# Editing a nanobody against a lipocalin-like protein

The target is a lipocalin-like domain-containing protein from an Alphaproteobacteria bacterium.

Target sequence: MGIKLEELDGRYEIRSETSDGGPYRINGDGVTEVKDGRTYRKDQNGFIWESRFSISGKDKIMLESTLDPSLADEDFFIKDNKNNLTREKVTYKGELIVREERGRLVLRGEIKHGIVTTRITMTRINA

Starting nanobody, numbered sequentially along the chain: QVQLQESGGGLVQPGGSLRLSCAASGTIVVSLYMGWYRQAPGKERELVASIRPKGNTEYAESVEGRFTISRDNVKNTLYLQMNSLKPEDTAMYYCRDDRTNSWGQGTQVTVSS

Folding the sequences together gives this model.
């Protein structure tokens, strides 16, 4: 019995780490809300992060994350999937594995951002 | 969170040259507004050179004509070419991302006979 998209809804604590070929380093943590398989966040620099989840297998989901720099300061750029600088929005993809750990839903996997790999753990809270 | 790592410092004779590098890593968000700062013992940290996203540069009067700042956006690396070095250039040199106020650990430049 596979997970259904609506079962992903809820608030999540996120931990992430990044690497560009070396050791992974803590990138940050935070809280986000997944509603109707989507997340939205505007960060402190004006970047808009939007994500969409889709079911890709029994315990697997595909995460598509779009980073939109259009509202960020003009001095900021982002790297696309070919490691080129751009001011255009970019979509990154990753696959997360869904498990139940200690009574909580946990999503774990990696997203490729060009040469940067982001390892993500999302743990549902307020259950 | 950007990590900045300086390199290229060392001991050099007056009139010599050094090239400093600052590698930025750990992020897909890039600020192109970066600069080099230096601090000699007992003095305030001062701007040496900065470079804007469009390539415009600014230099401290004391180094203009001798130092050249540049940036390789593919490598995400900032450079400082330091020519005609003087004992007064002796300092710890720091790379800074001006938009995020992130600093490197510094690289020592010592100009001495």
């Amino acid at each position: 019995m596979g997970i259904k998209l609506e079962e992903l809804d809820g608030r999540y604590e996120i931990r992430s780490e990044t690497s560009d070929g070396g050791p992974y380093r803590i990138n940050g943590d935070g809280v986000t809300e997944v509603k109707d398989g989507r997340t939205y966040r505007k960060d402190q620099n004006g970047f808009i992060w939007e994500s969409r989840f889709s079911i890709s297998g029994k315990d697997k989901i595909m995460l598509e994350s779009t980073l939109d720099p259009s509202l960020a300061d003009e001095d900021f750029f982002i790297k696309d999937n070919k490691n080129n600088l751009t001011r255009e929005k970019v979509t990154y993809k990753g696959e997360l594995i869904v498990r139940e750990e200690r009574g909580r839903l946990v999503l774990r996997g990696e997203i490729k951002h060009g040469i940067v790999t982001t390892r993500i753990t999302m743990t549902r809270i307020n259950a | 969170q950007v990590q900045l790592q300086e390199s290229g410092g060392g001991l050099v004779q007056p009139g010599g040259s050094l090239r400093l590098s600052c590698a930025a890593s750990g992020t897909i968000v890039v600020s192109l507004y970066m600069g080099w700062y230096r601090q000699a013992p007992g003095k305030e940290r001062e701007l040496v050179a900065s470079i804007r996203p469009k390539g415009n540069t600014e230099y401290a009067e004391s180094v203009e004509g001798r130092f050249t700042i540049s940036r390789d956006n593919v490598k995400n690396t900032l450079y400082l070419q330091m020519n005609s070095l003087k004992p007064e250039d002796t300092a710890m040199y720091y790379c800074r991302d001006d938009r995020t106020n992130s600093w490197g650990q510094g690289t020592q430049v010592t100009v001495s006979s």

All structures are computed, and each edit's effect is inferred from a model's assessment of the interface rather than measured.

## Round 1: V30->W, L32->Y

What happens when V30->W and L32->Y put two aromatic rings into the binder's CDR1?

The design ranks far worse, so the starting sequence remains the template, the best design so far. In it, V30 and L32 form backbone hydrogen bonds with target F77 and D75, respectively, and V30 rests against target K79 and L85. The variant cannot be placed reliably. Bulky rings may crowd this close backbone pairing.

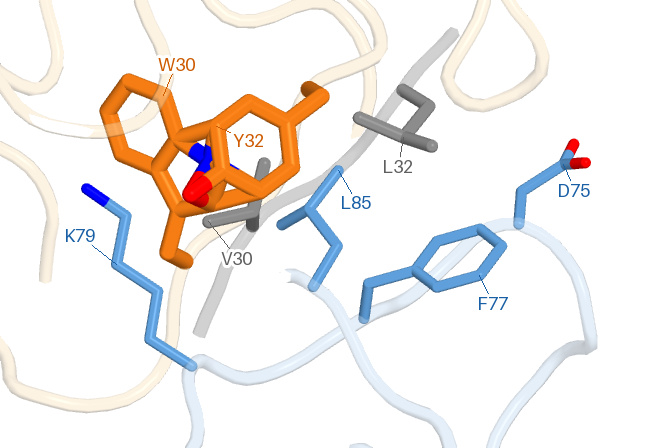
V30->W and L32->Y beside target D75, F77, K79 and L85, with old side chains gray, new ones orange and target residues blue. Here and below, any dashes link polar atoms that lie close in one sampled model; the discussion ignores those that don't recur across predictions.

## Round 2: L32->T, P53->K, R99->V

How does one edit per CDR fare: L32->T, P53->K and R99->V?

The ranking is about level, and the template stays. T32 keeps the backbone bond to target D75 and adds one from its hydroxyl, while residue 53 shifts from target D75 to F77. V99 gives up arginine's salt bridges to target D73 and D75, but binder R52 gains one with D75. These changes may offset one another.

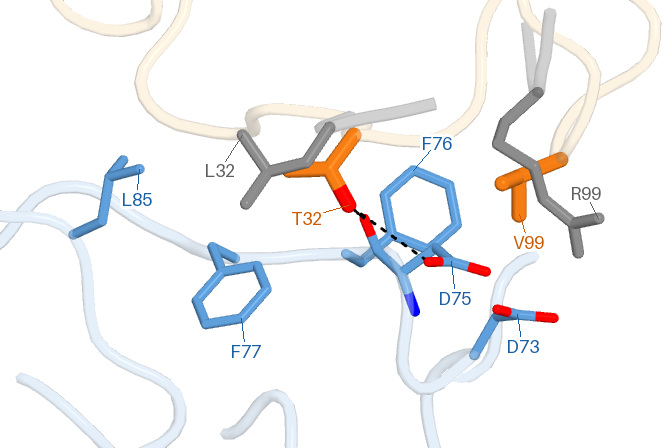
R99->V and L32->T near target D73, D75, F76 and F77.

## Round 3: I28->V, S31->D

What do I28->V and S31->D do in CDR1?

They bring a large predicted loss and are dropped. Binder I28 sits among target W49, L67, Y92, H113 and V116, and binder S31 touches target F76. No dependable complex emerges for the variant. Valine may fit that largely hydrophobic pocket less well, or aspartate may be poorly suited to an aromatic neighbour.

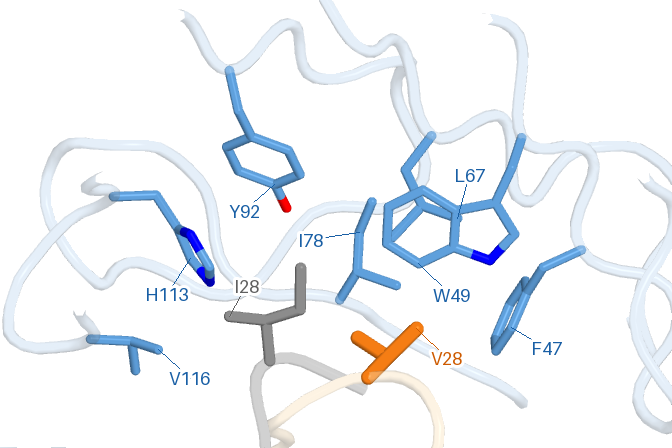
I28->V among target W49, L67, Y92, H113 and V116.

## Round 4: V30->P, P53->F

Is V30->P in CDR1, with P53->F in CDR2, expected to help or hurt?

It is expected to hurt badly, and the template stands. The binder's position becomes uncertain. Proline lacks an amide hydrogen and restricts the chain, which could disrupt residue 30's backbone pairing with target F77. The large ring replacing P53 beside target D75 may also contribute.

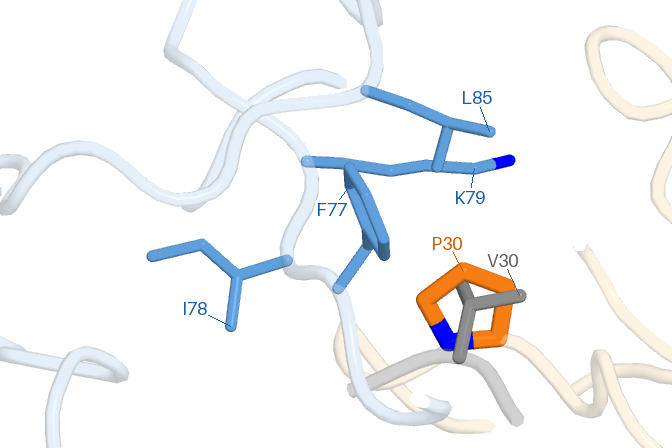
V30->P beside target F77, I78, K79 and L85.

## Round 5: I28->V, V30->A, L32->G, R99->D

What follows when I28->V, V30->A and L32->G trim CDR1 and R99->D reverses a CDR3 charge?

The predicted loss is large, and nothing is kept. The model finds no convincing arrangement. Trimming plausibly removes hydrophobic contact with the target's W49 pocket, L85 and F77, while aspartate cannot replace arginine's salt bridges to target D73 and D75. No single edit can be blamed.

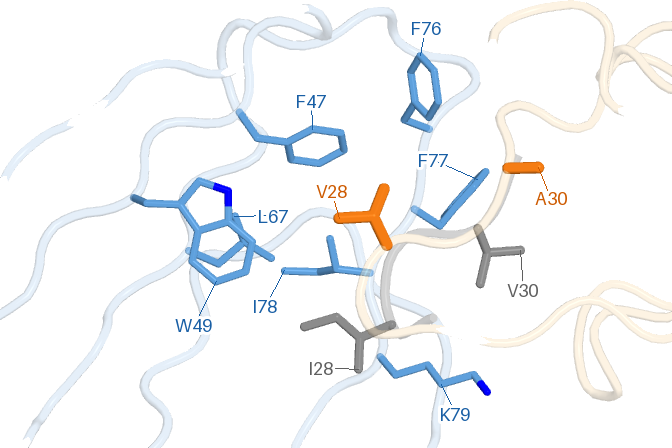
I28->V and V30->A with target W49, L67, F77 and K79.

## Round 6: L32->P, P53->V

What comes of adding a CDR1 proline with L32->P and removing one from CDR2 with P53->V?

This pair ranks better and becomes the template. P32 forfeits the backbone bond to target D75 but lies against D75 and F76. V53 meets target F77, as do binder V30 and K54, and binder T27 gains a hydrogen bond to target K79. Better coverage of F77, perhaps with a stiffer CDR1, seems to outweigh losses that include binder R99's salt bridge to D75.

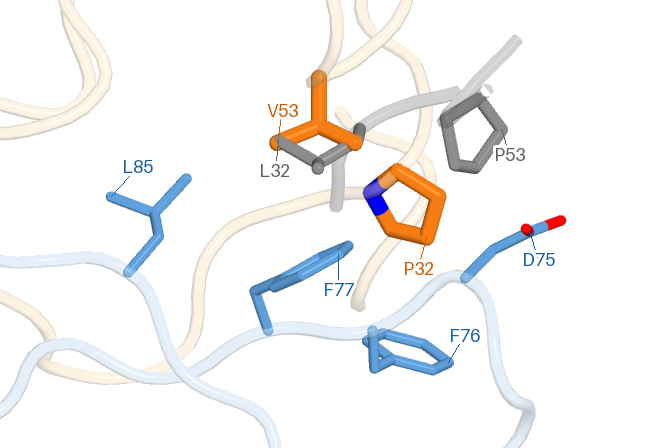
L32->P and P53->V beside target D75, F76 and F77.

## Round 7: T27->M, V29->L, P32->F

How do three larger CDR1 side chains, from T27->M, V29->L and P32->F, compare?

They rank worse and are set aside. M27 loses the hydrogen bond to target K79 and only grazes the surface. Where V29 touches both target F47 and F76, L29 keeps just F47. F32 restores the backbone bond to target D75 and reaches F77 and L85, apparently without making up for the losses.

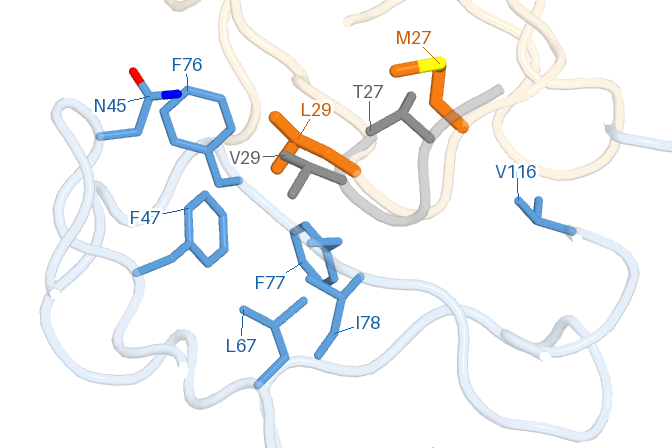
V29->L and T27->M near target F47, F76 and V116.

## Round 8: V29->I, Y33->R, K54->R

What is the effect of V29->I and Y33->R in CDR1, plus K54->R in CDR2?

The result is a predicted gain, and all three enter the template. I29, branched near the backbone like valine, retains both target F47 and F76. R54 stays against target F77 while adding a salt bridge to D75 and a hydrogen bond to the E74 backbone. Binder R52 also pairs with D75, so matching this acidic loop may explain the gain. Residue 33 has no consistent target contact before or after.

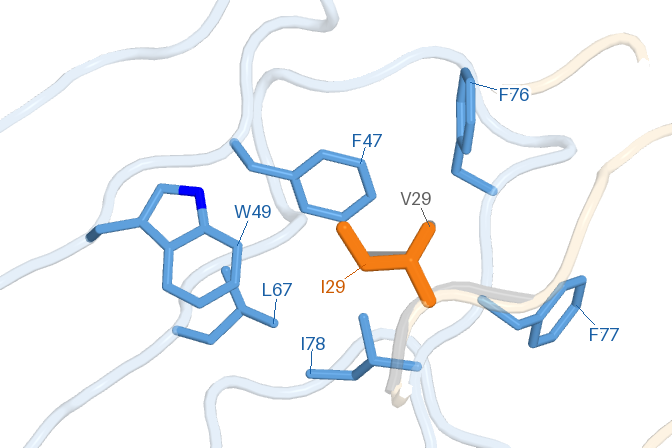
V29->I among target F47, W49, F76 and I78.

## Round 9: V30->T, V53->I

Do the modest edits V30->T in CDR1 and V53->I in CDR2 matter?

They are expected to hurt, so the template is unchanged. T30 keeps its backbone bond to target F77 but loses L85, and binder V74 parts from target N83. I53 touches target D75 and F77 just as valine does. A polar hydroxyl near the nonpolar L85 is a plausible cause, though it is not tested alone.

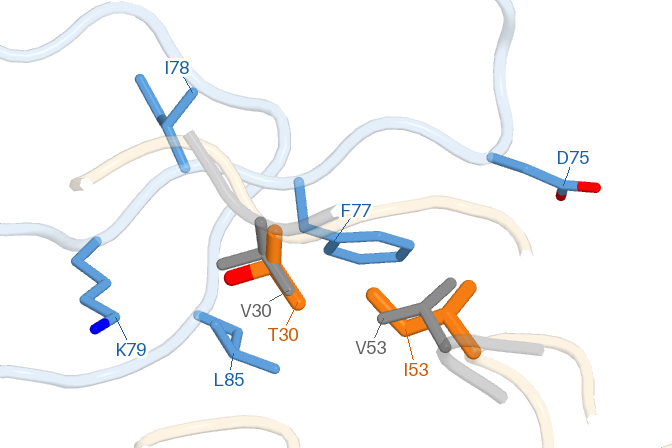
V30->T and V53->I with target D75, F77 and L85.

## Round 10: V30->Y, P32->Y

Where does the design land with two CDR1 tyrosines, V30->Y and P32->Y?

It ranks worse and is discarded. Y32 retains proline's partners, target D75 and F76. Y30 abandons target L85 and the F77 backbone bond for F47, F76 and I78. Binder I28 also loses target W49 and L67, suggesting that accommodating the rings displaces the loop.

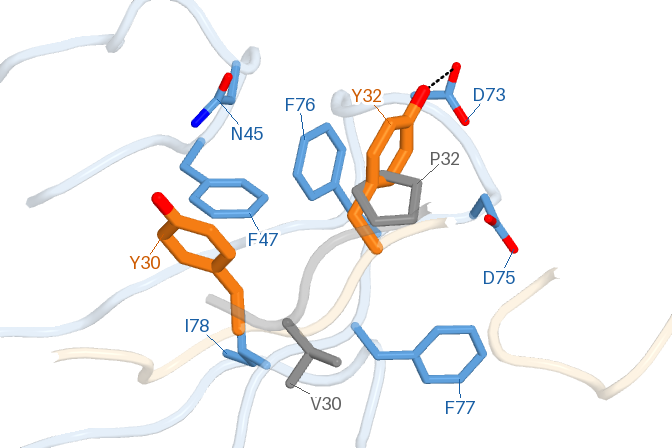
V30->Y and P32->Y near target F47, D75, F76, F77 and I78.

## Round 11: T27->R, R99->Y

What changes with T27->R in CDR1 and R99->Y in CDR3?

Together they are expected to help, and both are carried forward. R27 preserves the hydrogen bond to target K79 through its backbone. R99 by now touches only target F76, whereas Y99 reaches N45 too, and binder Q3 gains a hydrogen bond to target R25. These additions may outweigh the lost bond between binder R54 and target E74.

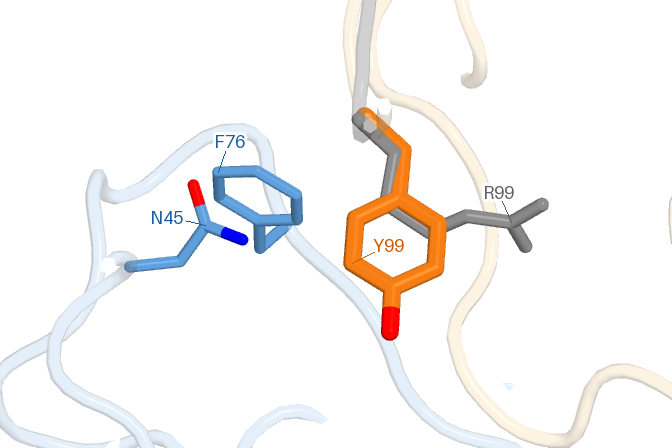
R99->Y beside target N45 and F76.

## Round 12: P32->T, Y99->K

How does the template respond to P32->T in CDR1 and Y99->K in CDR3?

A large predicted loss follows, and neither edit is kept. T32 makes hydrogen bonds to the backbone of target D75, and K99 trades target N45 for salt bridges with D73 and D75. Meanwhile, binder Q3 and R27 lose their bonds to target R25 and K79. The contacts alone do not explain so large a drop; proline's constraint on the loop may matter.

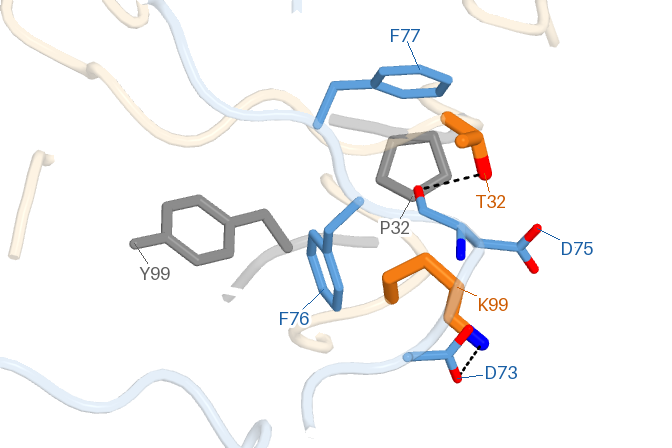
Y99->K and P32->T by target D73, D75, F76 and F77, with the old binder laid onto the new pose.

## Round 13: R27->H, I28->P, R52->K, Y99->D

What happens when R27->H, I28->P, R52->K and Y99->D alter all three CDRs?

The combination ranks better and becomes the template. H27 lies against target T18, N27 and V116, with hydrogen bonds to N27 and K79. P28 occupies the pocket of target W49, L67 and Y92 and keeps the backbone bond to K79. Binder G26 now pairs with the backbone of target N27, while framework A23 and S25 meet target R25 and N27.

K52 and D99 make no lasting contact, giving up the salt bridge to target D75 and the contacts with N45 and F76. The gain therefore probably arises around CDR1, although no edit is isolated.

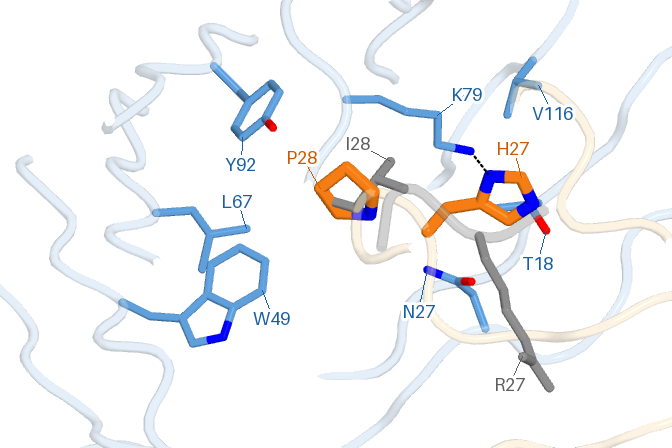
I28->P and R27->H among target T18, N27, W49, L67, K79 and Y92.

## Round 14: G26->D, H27->N

Do G26->D and H27->N, at the start of CDR1, help or hurt?

They are expected to hurt, and the template holds. D26 only brushes target N27, losing glycine's hydrogen bonds, perhaps because these need a backbone shape that glycine adopts most easily. Binder N27 keeps histidine's hydrogen bonds but loses its close fit against target T18, N27 and V116.

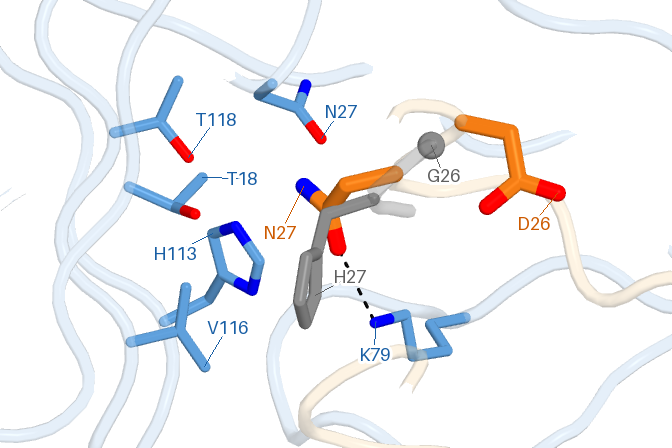
H27->N and G26->D near target T18, N27, K79 and V116.

## Round 15: G26->D, V30->I, P32->T, T100->M

How do G26->D, V30->I and P32->T in CDR1 fare alongside T100->M in CDR3?

They rank far worse and are dropped. With no trustworthy placement, only the old contacts offer clues. Binder T100 scarcely reaches target N45, whereas G26, V30 and P32 engage target N27, F77 and F76, respectively. Disturbing CDR1 is thus the likelier cause.

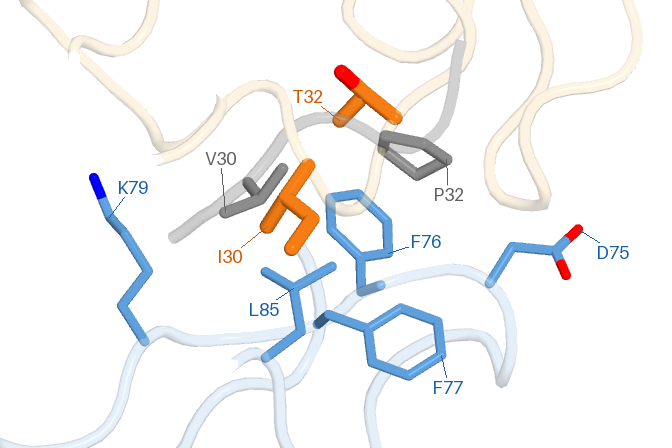
V30->I and P32->T by target D75, F76, F77 and L85, with the variant laid onto the earlier design's pose.

## Round 16: G26->K, P32->Y

What results from the CDR1 edits G26->K and P32->Y?

The predicted loss is large, leaving the template in place. The model cannot settle on a complex. Lysine may upset glycine's backbone pairing with target N27, while tyrosine removes proline's constraint beside target D75 and F76.

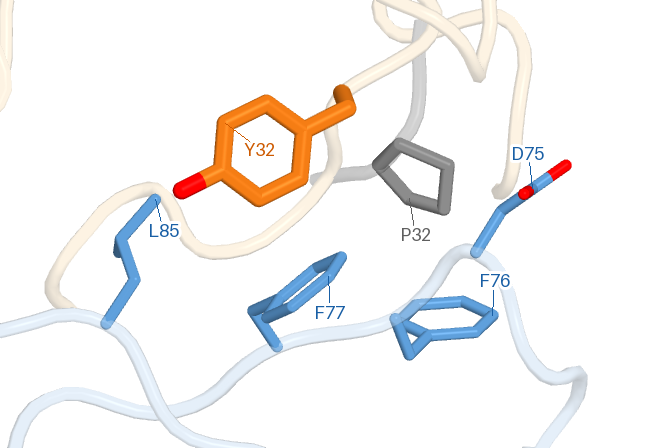
P32->Y by target D75, F76, F77 and L85, with the variant laid onto the earlier design's pose.

## The final design

The round 13 template is the overall best. It ranks far better than the start and has a confidently predicted interface. Its net edits are T27->H, I28->P, V29->I, L32->P, Y33->R, R52->K, P53->V, K54->R and R99->D.

Final sequence: QVQLQESGGGLVQPGGSLRLSCAASGHPIVSPRMGWYRQAPGKERELVASIKVRGNTEYAESVEGRFTISRDNVKNTLYLQMNSLKPEDTAMYYCRDDDTNSWGQGTQVTVSS

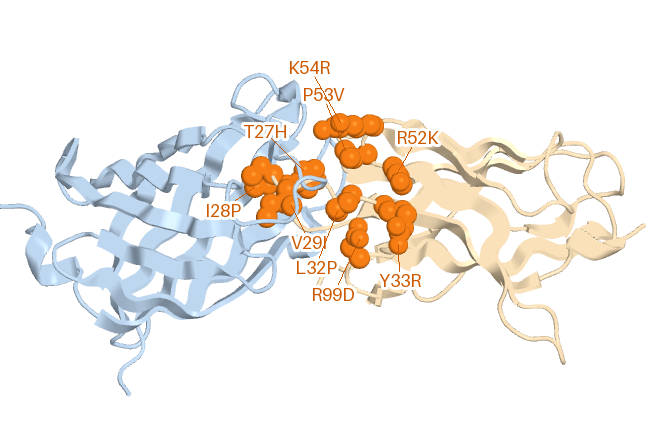
The whole final complex, with the target pale blue, the binder pale orange and side chains that differ from the start as orange spheres.

## What this target wants from a binder

The predictions favor an interface carried by CDR1, with the backbone of binder residues 26, 28 and 30 bonded to target N27, K79 and F77. They prefer glycine at 26, histidine at 27 against target T18 and V116, and proline or isoleucine at 28 in the target's W49 pocket. Isoleucine or valine at 29 spans target F47 and F76, valine at 30 meets target L85, and proline at 32 lies against target D75 and F76.

In support, binder V53 and R54 cover target F77, and framework N73, V74 and N76 hydrogen-bond to target K79. Salt bridges to the target's acidic loop appear dispensable, as does contact from binder position 99.

The predictions disfavor replacing V30, G26 or, once installed, P32. Every variant that does so ranks worse, although each carries other edits too.